# Swapping residues in a nanobody against ribonuclease P protein

The starting design is a nanobody modelled against the protein component of ribonuclease P from Actinomycetes.

Target: MLSSPHRLRSGGDIRATTRRGRRAGSRTVLAHARLGVRGPAEPTRVAFVVGRQVGNAVTRNQVKRRLRAQMRPRLTSVPGGSDLVLRALPAAATASSPTLSSDLDRVLGRLAPAPERSGR

Starting design: AVQLQASGGGFVQPGGSLRLSCAASGFSISYYPMGWFRQAPGKEREFVSAIKWNDDNTYYADSVKGRFTISRDNSKNTVYLQMNSLRAEDTATYYCARPRIGSPYSIRDEKGYDVWGQGTQVTVSS

Computed backbone of the complex, before any changes:
């Protein structure tokens, strides 16, 4: 479970990340990221989006918990001050833990190289 | 292009000191953890030290604790490894590296790193 400083909760920031962030997809997850947008000292924040196409409420909660668990050890290698949105796709409902892990590796790795924020 | 360039190696007597530098280009080190690894002839590459991005937390292999200090200068986009009280066992090629974004591997594990500098040779001769 991600601690409170690592949770991206603002709807506006989630929408900005989805609309203006770098995007990478896989069979089970889609990632959007604005790397380093809040400065390097700020904690990286993650939102997990699991829509109705993934399943019923029980299934959606399980998928969200699994993605949080998978993301927890990865926080230290995401550039500081980043905002991420991780969106579950329907295949996530039945995916194995190794499949989710491999897809996360792929989508997060494909967000590089993210440039520094301009204007600094 | 994203690049790392390690320098500062050389020949030194036991008990001596060297300072290694790892200059980065194509990205800002202020946003990334950075690591140092080394490989002695005939041995596996091993973790030496790392420094995190958000609070300057530092990590050291047990064999170098108290003798080596990792630091960084964000204005020069450079990571340093100050090596004191050098021993023959420290003889190796030293590499700096940057982790792959979103890696689940420990900061101590070379498998989590995907950008590597060319090595710089450190030789401690008794």
């Amino acid at each position: 479970m991600l601690s409170s400083p690592h949770r991206l909760r603002s709807g506006g920031d989630i929408r900005a990340t989805t609309r203006r962030g770098r995007r990478a997809g896989s069979r089970t997850v889609l990632a959007h990221a604005r790397l380093g947008v809040r400065g390097p000292a700020e904690p990286t924040r993650v939102a997990f989006v699991v829509g109705r196409q993934v399943g019923n409420a029980v299934t959606r909660n399980q998928v969200k918990r699994r993605l949080r668990a998978q993301m927890r050890p990865r926080l230290t290698s995401v550039p500081g001050g980043s905002d991420l949105v991780l969106r579950a796709l329907p295949a996530a409902a039945t995916a194995s833990s190794p499949t989710l892990s491999s897809d996360l590796d792929r989508v997060l790795g494909r967000l590089a190289p993210a440039p520094e924020r301009s204007g600094r | 292009a994203v690049q790392l360039q390690a320098s500062g190696g050389g020949f030194v007597q036991p008990g001596g000191s060297l300072r290694l530098s790892c200059a980065a280009s194509g990205f800002s080190i202020s946003y990334y953890p950075m690591g140092w690894f080394r490989q002695a002839p005939g041995k596996e590459r091993e973790f030496v030290s790392a420094i995190k991005w958000n609070d300057d937390n530092t990590y050291y292999a047990d064999s170098v604790k108290g003798r080596f200090t990792i630091s960084r200068d964000n204005s020069k986009n450079t990571v340093y490894l100050q090596m004191n009280s050098l021993r023959a066992e420290d003889t190796a090629t030293y590499y700096c590296a940057r982790p792959r974004i979103g890696s689940p591997y420990s900061i101590r594990d070379e498998k989590g790193y995907d950008v590597w500098g060319q090595g710089t040779q450190v030789t401690v001769s008794s």

All structures and outcomes here come from computational prediction, and none has been measured. Numbering is sequential along each chain, without an antibody scheme, and residues belong to the binder unless marked as the target's.

All three binding loops meet the target. In CDR1, S30 rests on target P40, Y31 lies against target G36, G39 and P40, and Y32 touches target P79. In CDR2, K52 and W53 contact target T76 and G80, respectively. In CDR3, R100 forms a salt bridge with target D105, I101 sits against target P79 and A112, and P104 leans on target R74. The G102 backbone hydrogen-bonds to target R74 and S77, and the S103 backbone to target S77.

Each mutant is made from, and compared with, the baseline: the best design so far.

## I101->S

Problem: Is I101->S a swap I'd regret ordering?

Solution: Probably; predicted binding gets far worse. Isoleucine lies against target P79 and A112, whereas the serine mutant cannot be placed reliably. A small polar side chain presumably covers this nonpolar patch poorly.

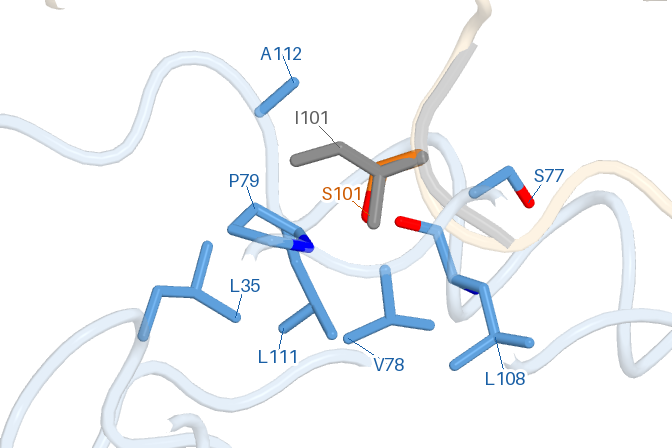
I101->S on the baseline pose near target P79 and A112, with the old side chain gray, the new one orange and target residues blue. Only one of the repeated predictions is pictured each time, with dashes for its possible hydrogen bonds; the description keeps to bonds found in a majority of the models.

## P104->E

Problem: Does P104->E damage the interface?

Solution: Yes, modelled binding suffers greatly. Proline rests on target R74, and although glutamate could in principle pair with that arginine, no dependable pose emerges. Proline's compact ring and backbone restraint may matter more than an opposite charge.

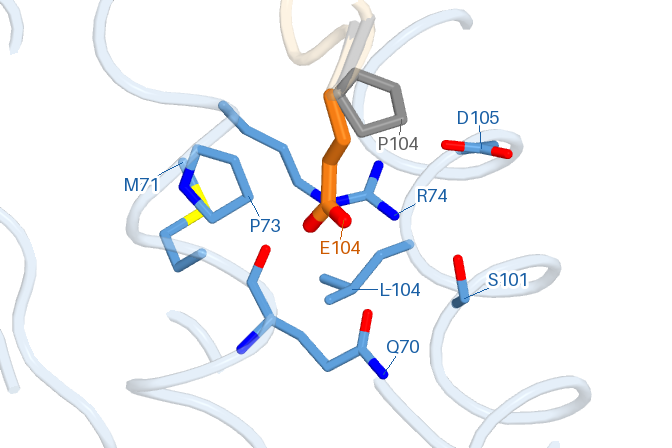
P104->E on the baseline pose, beside target P73, R74 and D105.

## I101->L

Problem: Would I101->L bind any differently from the baseline?

Solution: Yes, it is predicted to bind more strongly. Leucine keeps target P79 and A112 and also reaches target L108, suggesting that branching farther from the backbone suits this hydrophobic patch. The pose shifts too: Y31 trades target G36 and P40 for target L35 and P113, while Y32 moves from target P79 to A112. This mutant becomes the baseline.

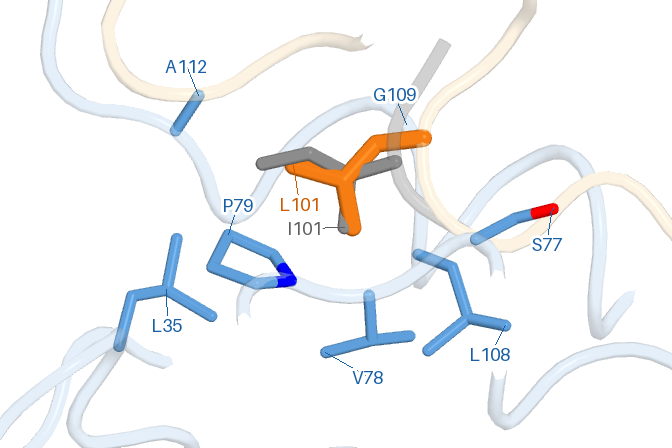
I101->L among target P79, L108 and A112.

## P104->G

Problem: Would I regret ordering P104->G?

Solution: Probably; expected binding falls sharply. The baseline's proline touches target P73 and R74, but the glycine mutant has no trustworthy placement. Removing the ring plausibly costs both contact surface and loop stiffness.

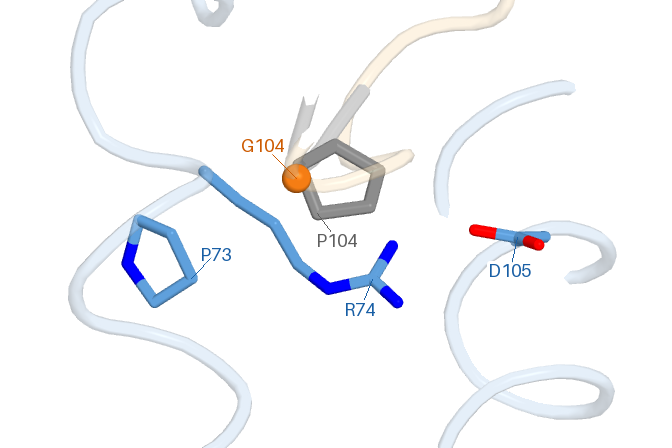
P104->G on the baseline pose, near target P73, R74 and D105.

## P104->W

Problem: Can you tell whether P104->W harms the interface?

Solution: Yes, computed binding suffers badly. Proline's fit against target P73 and R74 gives way to an uncertain pose. Tryptophan offers more nonpolar surface, but may be too bulky here and cannot restrain the backbone as proline does.

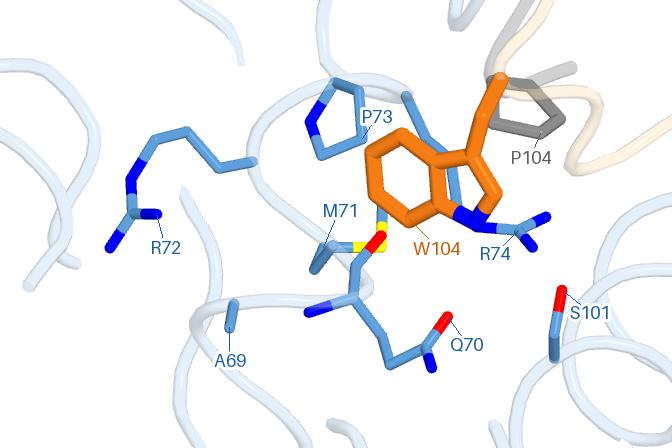
P104->W on the baseline pose, beside target R72, P73 and R74.

## Y31->R + Y32->I

Problem: Would Y31->R + Y32->I change how the nanobody binds?

Solution: Yes, it is predicted to bind far more weakly. Y31 covers target L35, A112 and P113, and Y32 also touches target A112. The mutant finds no convincing pose. This nonpolar surface may prefer aromatic rings to a charged or smaller side chain, but neither swap can be blamed alone.

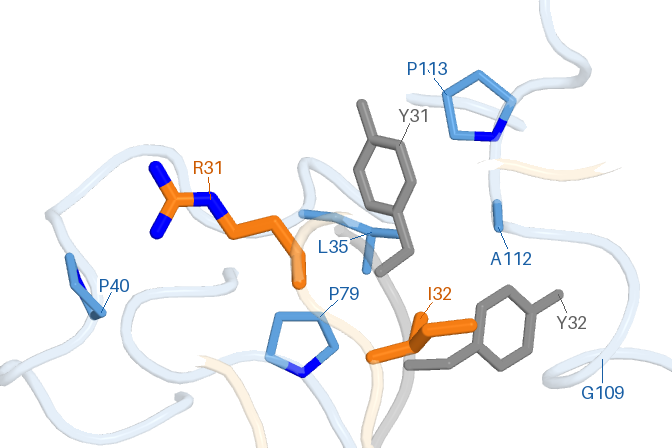
Y31->R + Y32->I on the baseline pose, near target L35, A112 and P113.

## P99->L

Problem: Is P99->L something I'd regret, as far as binding goes?

Solution: No, it improves predicted binding. This CDR3 proline makes no lasting target contact, and leucine only grazes target S77. The contacts hardly explain the gain, though a change in loop flexibility could contribute. L99 joins L101 in the baseline.

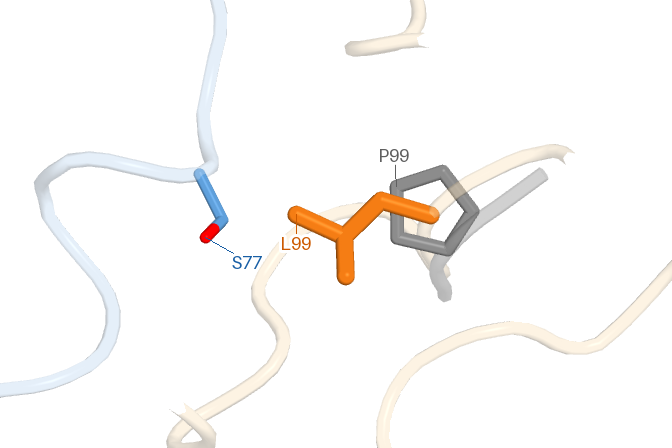
P99->L beside target S77.

## G102->E

Problem: Does G102->E hurt the interface?

Solution: Yes, modelled binding suffers severely. Glycine's backbone hydrogen-bonds to target R74 and to the backbone of target S77; with glutamate, the binder's position becomes unreliable. Such a close approach probably leaves little room for a side chain, even one attracted to arginine.

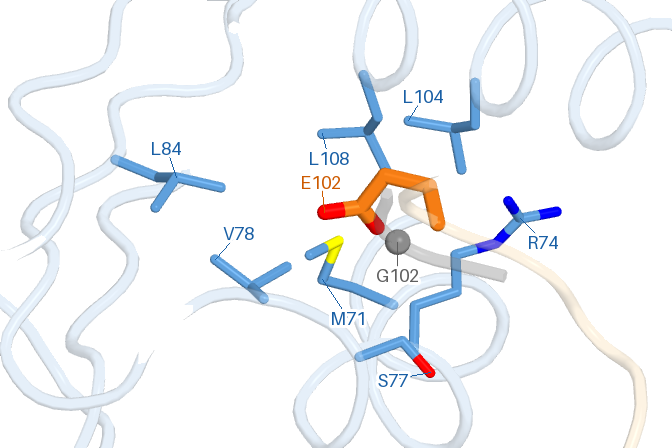
G102->E on the baseline pose, among target R74, S77 and V78.

## Y31->L + P104->H

Problem: Would Y31->L + P104->H bind differently from the baseline?

Solution: Yes, much more weakly in the prediction. L31 touches target P79 and P113, giving up tyrosine's contacts with target L35 and A112, and Y32 also loses target A112. H104 retains target P73 and R74 and adds a hydrogen bond to the latter, while L99 and G102 gain contacts with target S77. The CDR1 losses may outweigh these additions, or proline's rigidity may be missed; the paired swaps leave this open.

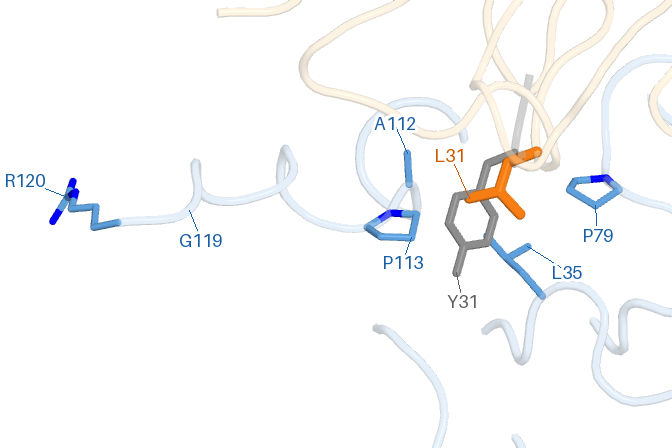
Y31->L near target L35, P79, A112 and P113.

## G26->R

Problem: Would I be sorry to have ordered G26->R?

Solution: Not really; predicted binding is about unchanged. This CDR1 glycine only brushes target P115, and arginine lands near the like charge of target R117. Any repulsion may be softened by water at the interface's edge. The baseline keeps G26.

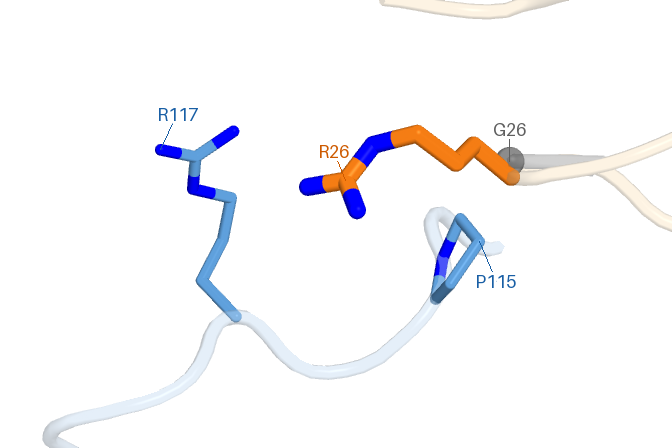
G26->R beside target P115 and R117.

## K52->R + P104->G

Problem: Does K52->R + P104->G damage the interface?

Solution: Yes, computed binding suffers. R52 still touches target T76 but lacks lysine's hydrogen bond to its backbone. G104 merely skims target P73, R74 and D105, where proline sat against the first two. R100 loses its salt bridge to target D105, although G102 gains a hydrogen bond to target S77. P104->G is suspect because it hurt an earlier baseline alone, but the contacts do not explain why this loss is milder.

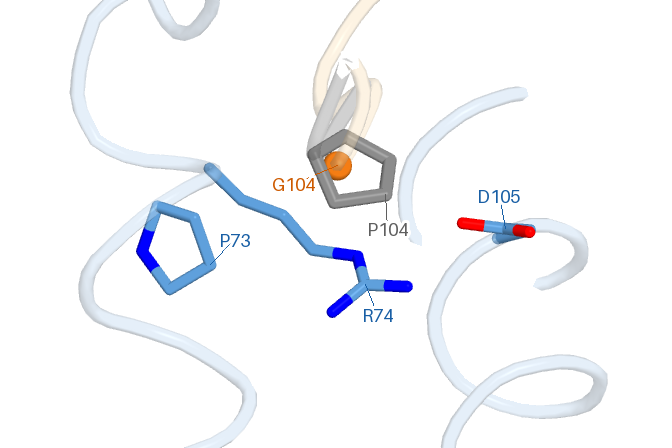
P104->G near target P73, R74 and D105.

## L101->N

Problem: Would L101->N make any difference to binding?

Solution: Yes, expected binding is far weaker. Leucine nestles against target P79, L108 and A112, while asparagine yields no reliable pose. The two are broadly similar in size, so polarity is the likely problem, as it may have been with serine.

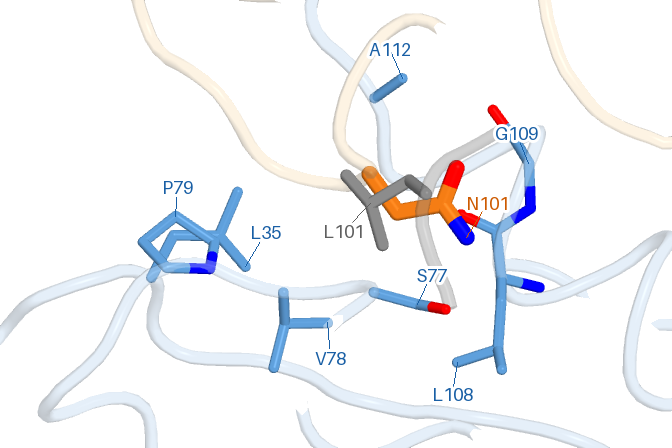
L101->N among target P79, L108 and A112.

## S28->N

Problem: Is S28->N an order I'd regret?

Solution: Not really; modelled binding stays about the same. This CDR1 serine has no consistent target contact, and asparagine only just reaches target P115, so little seems to depend on either. The baseline keeps S28.

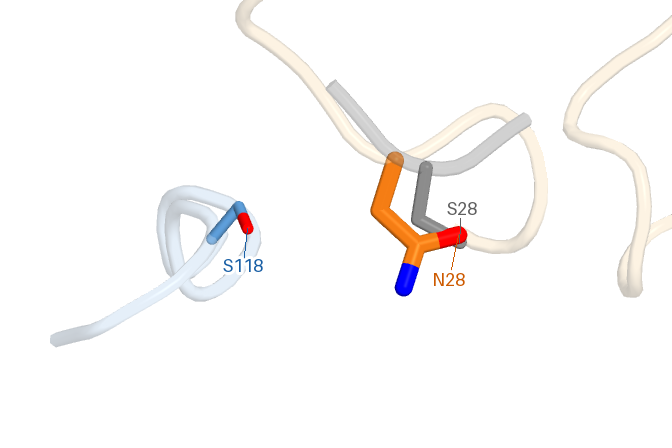
S28->N near target S118.

## W53->F + N54->R

Problem: Can you tell whether W53->F + N54->R harms the interface?

Solution: It is predicted to benefit binding instead. Phenylalanine covers target S77, V78 and P79 as tryptophan did, so the smaller ring seems sufficient. N54 grazed target P40, and R54 grazes target P40 and A41. Elsewhere, K52's hydrogen bond moves from the backbone of target T76 to its side chain, and L101 exchanges target L108 for L111. These adjustments may help, but neither swap can be credited separately. Both enter the baseline.

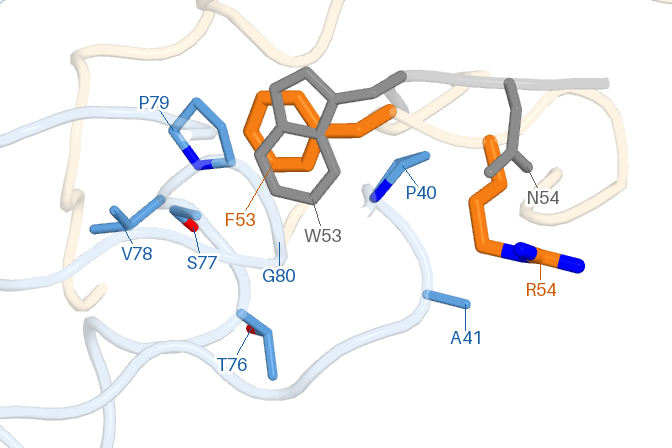
W53->F + N54->R near target P40, A41, S77, V78 and P79.

## Y32->P

Problem: Would Y32->P bind any differently from the baseline?

Solution: Yes, it is computed to bind far more weakly. Tyrosine rests on target A112, and the proline mutant has no credible pose. Proline removes the aromatic ring and may also distort CDR1, displacing neighbouring Y31.

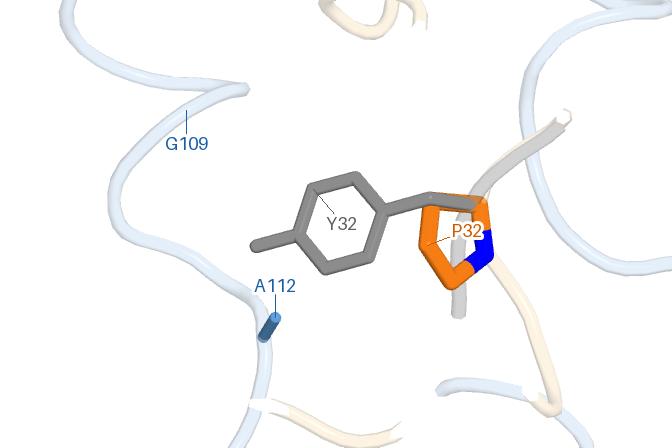
Y32->P on the baseline pose, beside target G109 and A112.

## L101->Y + G102->N

Problem: Would I regret choosing L101->Y + G102->N?

Solution: Probably; predicted binding drops steeply. In the baseline, L101 contacts target P79, L111 and A112, while G102 hydrogen-bonds to target R74 and S77. The mutant's placement is uncertain. Both swaps add bulk to a close-fitting stretch, and either could crowd it.

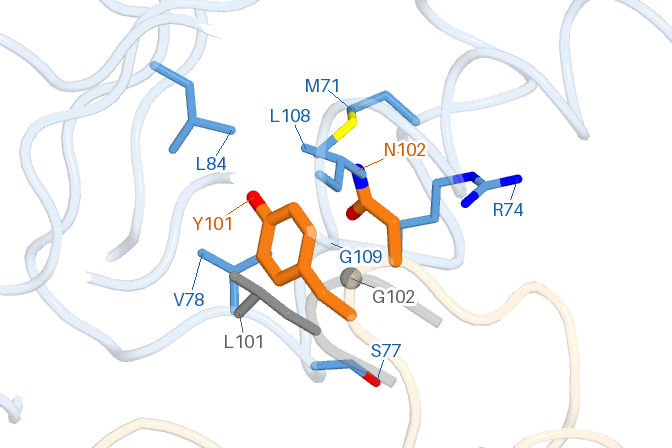
L101->Y + G102->N on the baseline pose, near target R74, S77 and L108.

## F53->T + G102->I

Problem: Does F53->T + G102->I hurt the interface?

Solution: Yes, expected binding suffers heavily, and no dependable pose remains. Threonine lacks the ring that covered target S77, V78 and P79, while isoleucine may obstruct the backbone's approach to target R74 and S77. Crowding would fit the other swaps at G102, but its share here is unknown.

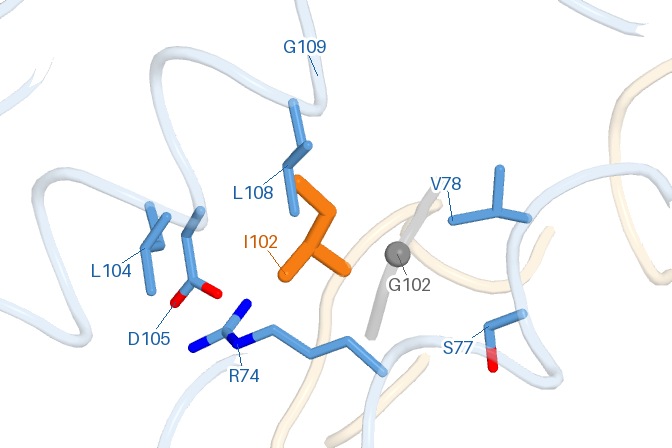
G102->I on the baseline pose, among target R74, S77 and V78.

## Y31->F

Problem: Would Y31->F alter binding at all?

Solution: Yes, modelled binding is far weaker. Tyrosine lies against target L35, A112 and P113, yet removing just its hydroxyl leaves the binder without a reliable placement. That hydroxyl shows no hydrogen bond to the target, so the contacts do not explain the loss.

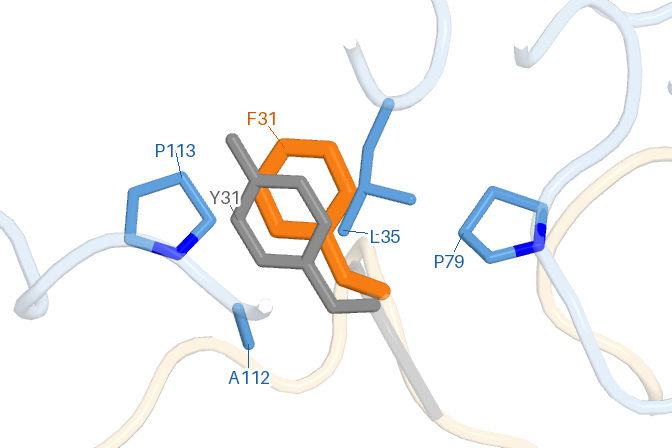
Y31->F on the baseline pose, near target L35, A112 and P113.

## What this target wants from a binder

The best design carries W53->F + N54->R + P99->L + I101->L. Its interface is confidently modelled, and its predicted binding is far better than the starting design's.

Final design: AVQLQASGGGFVQPGGSLRLSCAASGFSISYYPMGWFRQAPGKEREFVSAIKFRDDNTYYADSVKGRFTISRDNSKNTVYLQMNSLRAEDTATYYCARLRLGSPYSIRDEKGYDVWGQGTQVTVSS

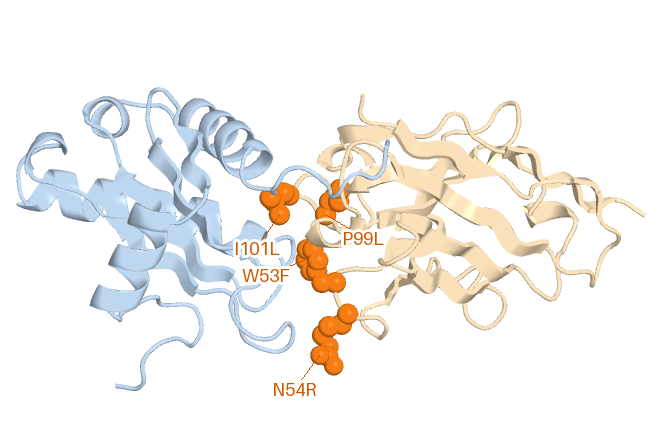
The whole final complex, with the target pale blue, the binder pale orange and the side chains that differ from the start as orange spheres.

The predictions favor a close-fitting CDR3. Position 101 does best with an aliphatic side chain, leucine ahead of isoleucine, against target P79, L111 and A112. Glycine is favored at 102, where the backbone bonds to target R74 and S77, and proline at 104, against target P73 and R74. R100's salt bridge to target D105 and S103's backbone bond to target S77 complete this stretch, though neither residue was swapped. Leucine is preferred to proline at 99 despite little contact.

Around that core, the predictions favor tyrosines at 31 and 32 on the patch formed by target L35, A112 and P113, with P33 against target S77. In CDR2, the preferred combination has K52 hydrogen-bonding to target T76, an aromatic ring at 53 over target S77, V78 and P79, and R54 at the rim. The peripheral swaps at 26 and 28 make little difference.

The predictions argue against polar residues at 101, adding a side chain at 102, replacing P104, and disturbing either CDR1 tyrosine, even by a swap as conservative as Y31->F.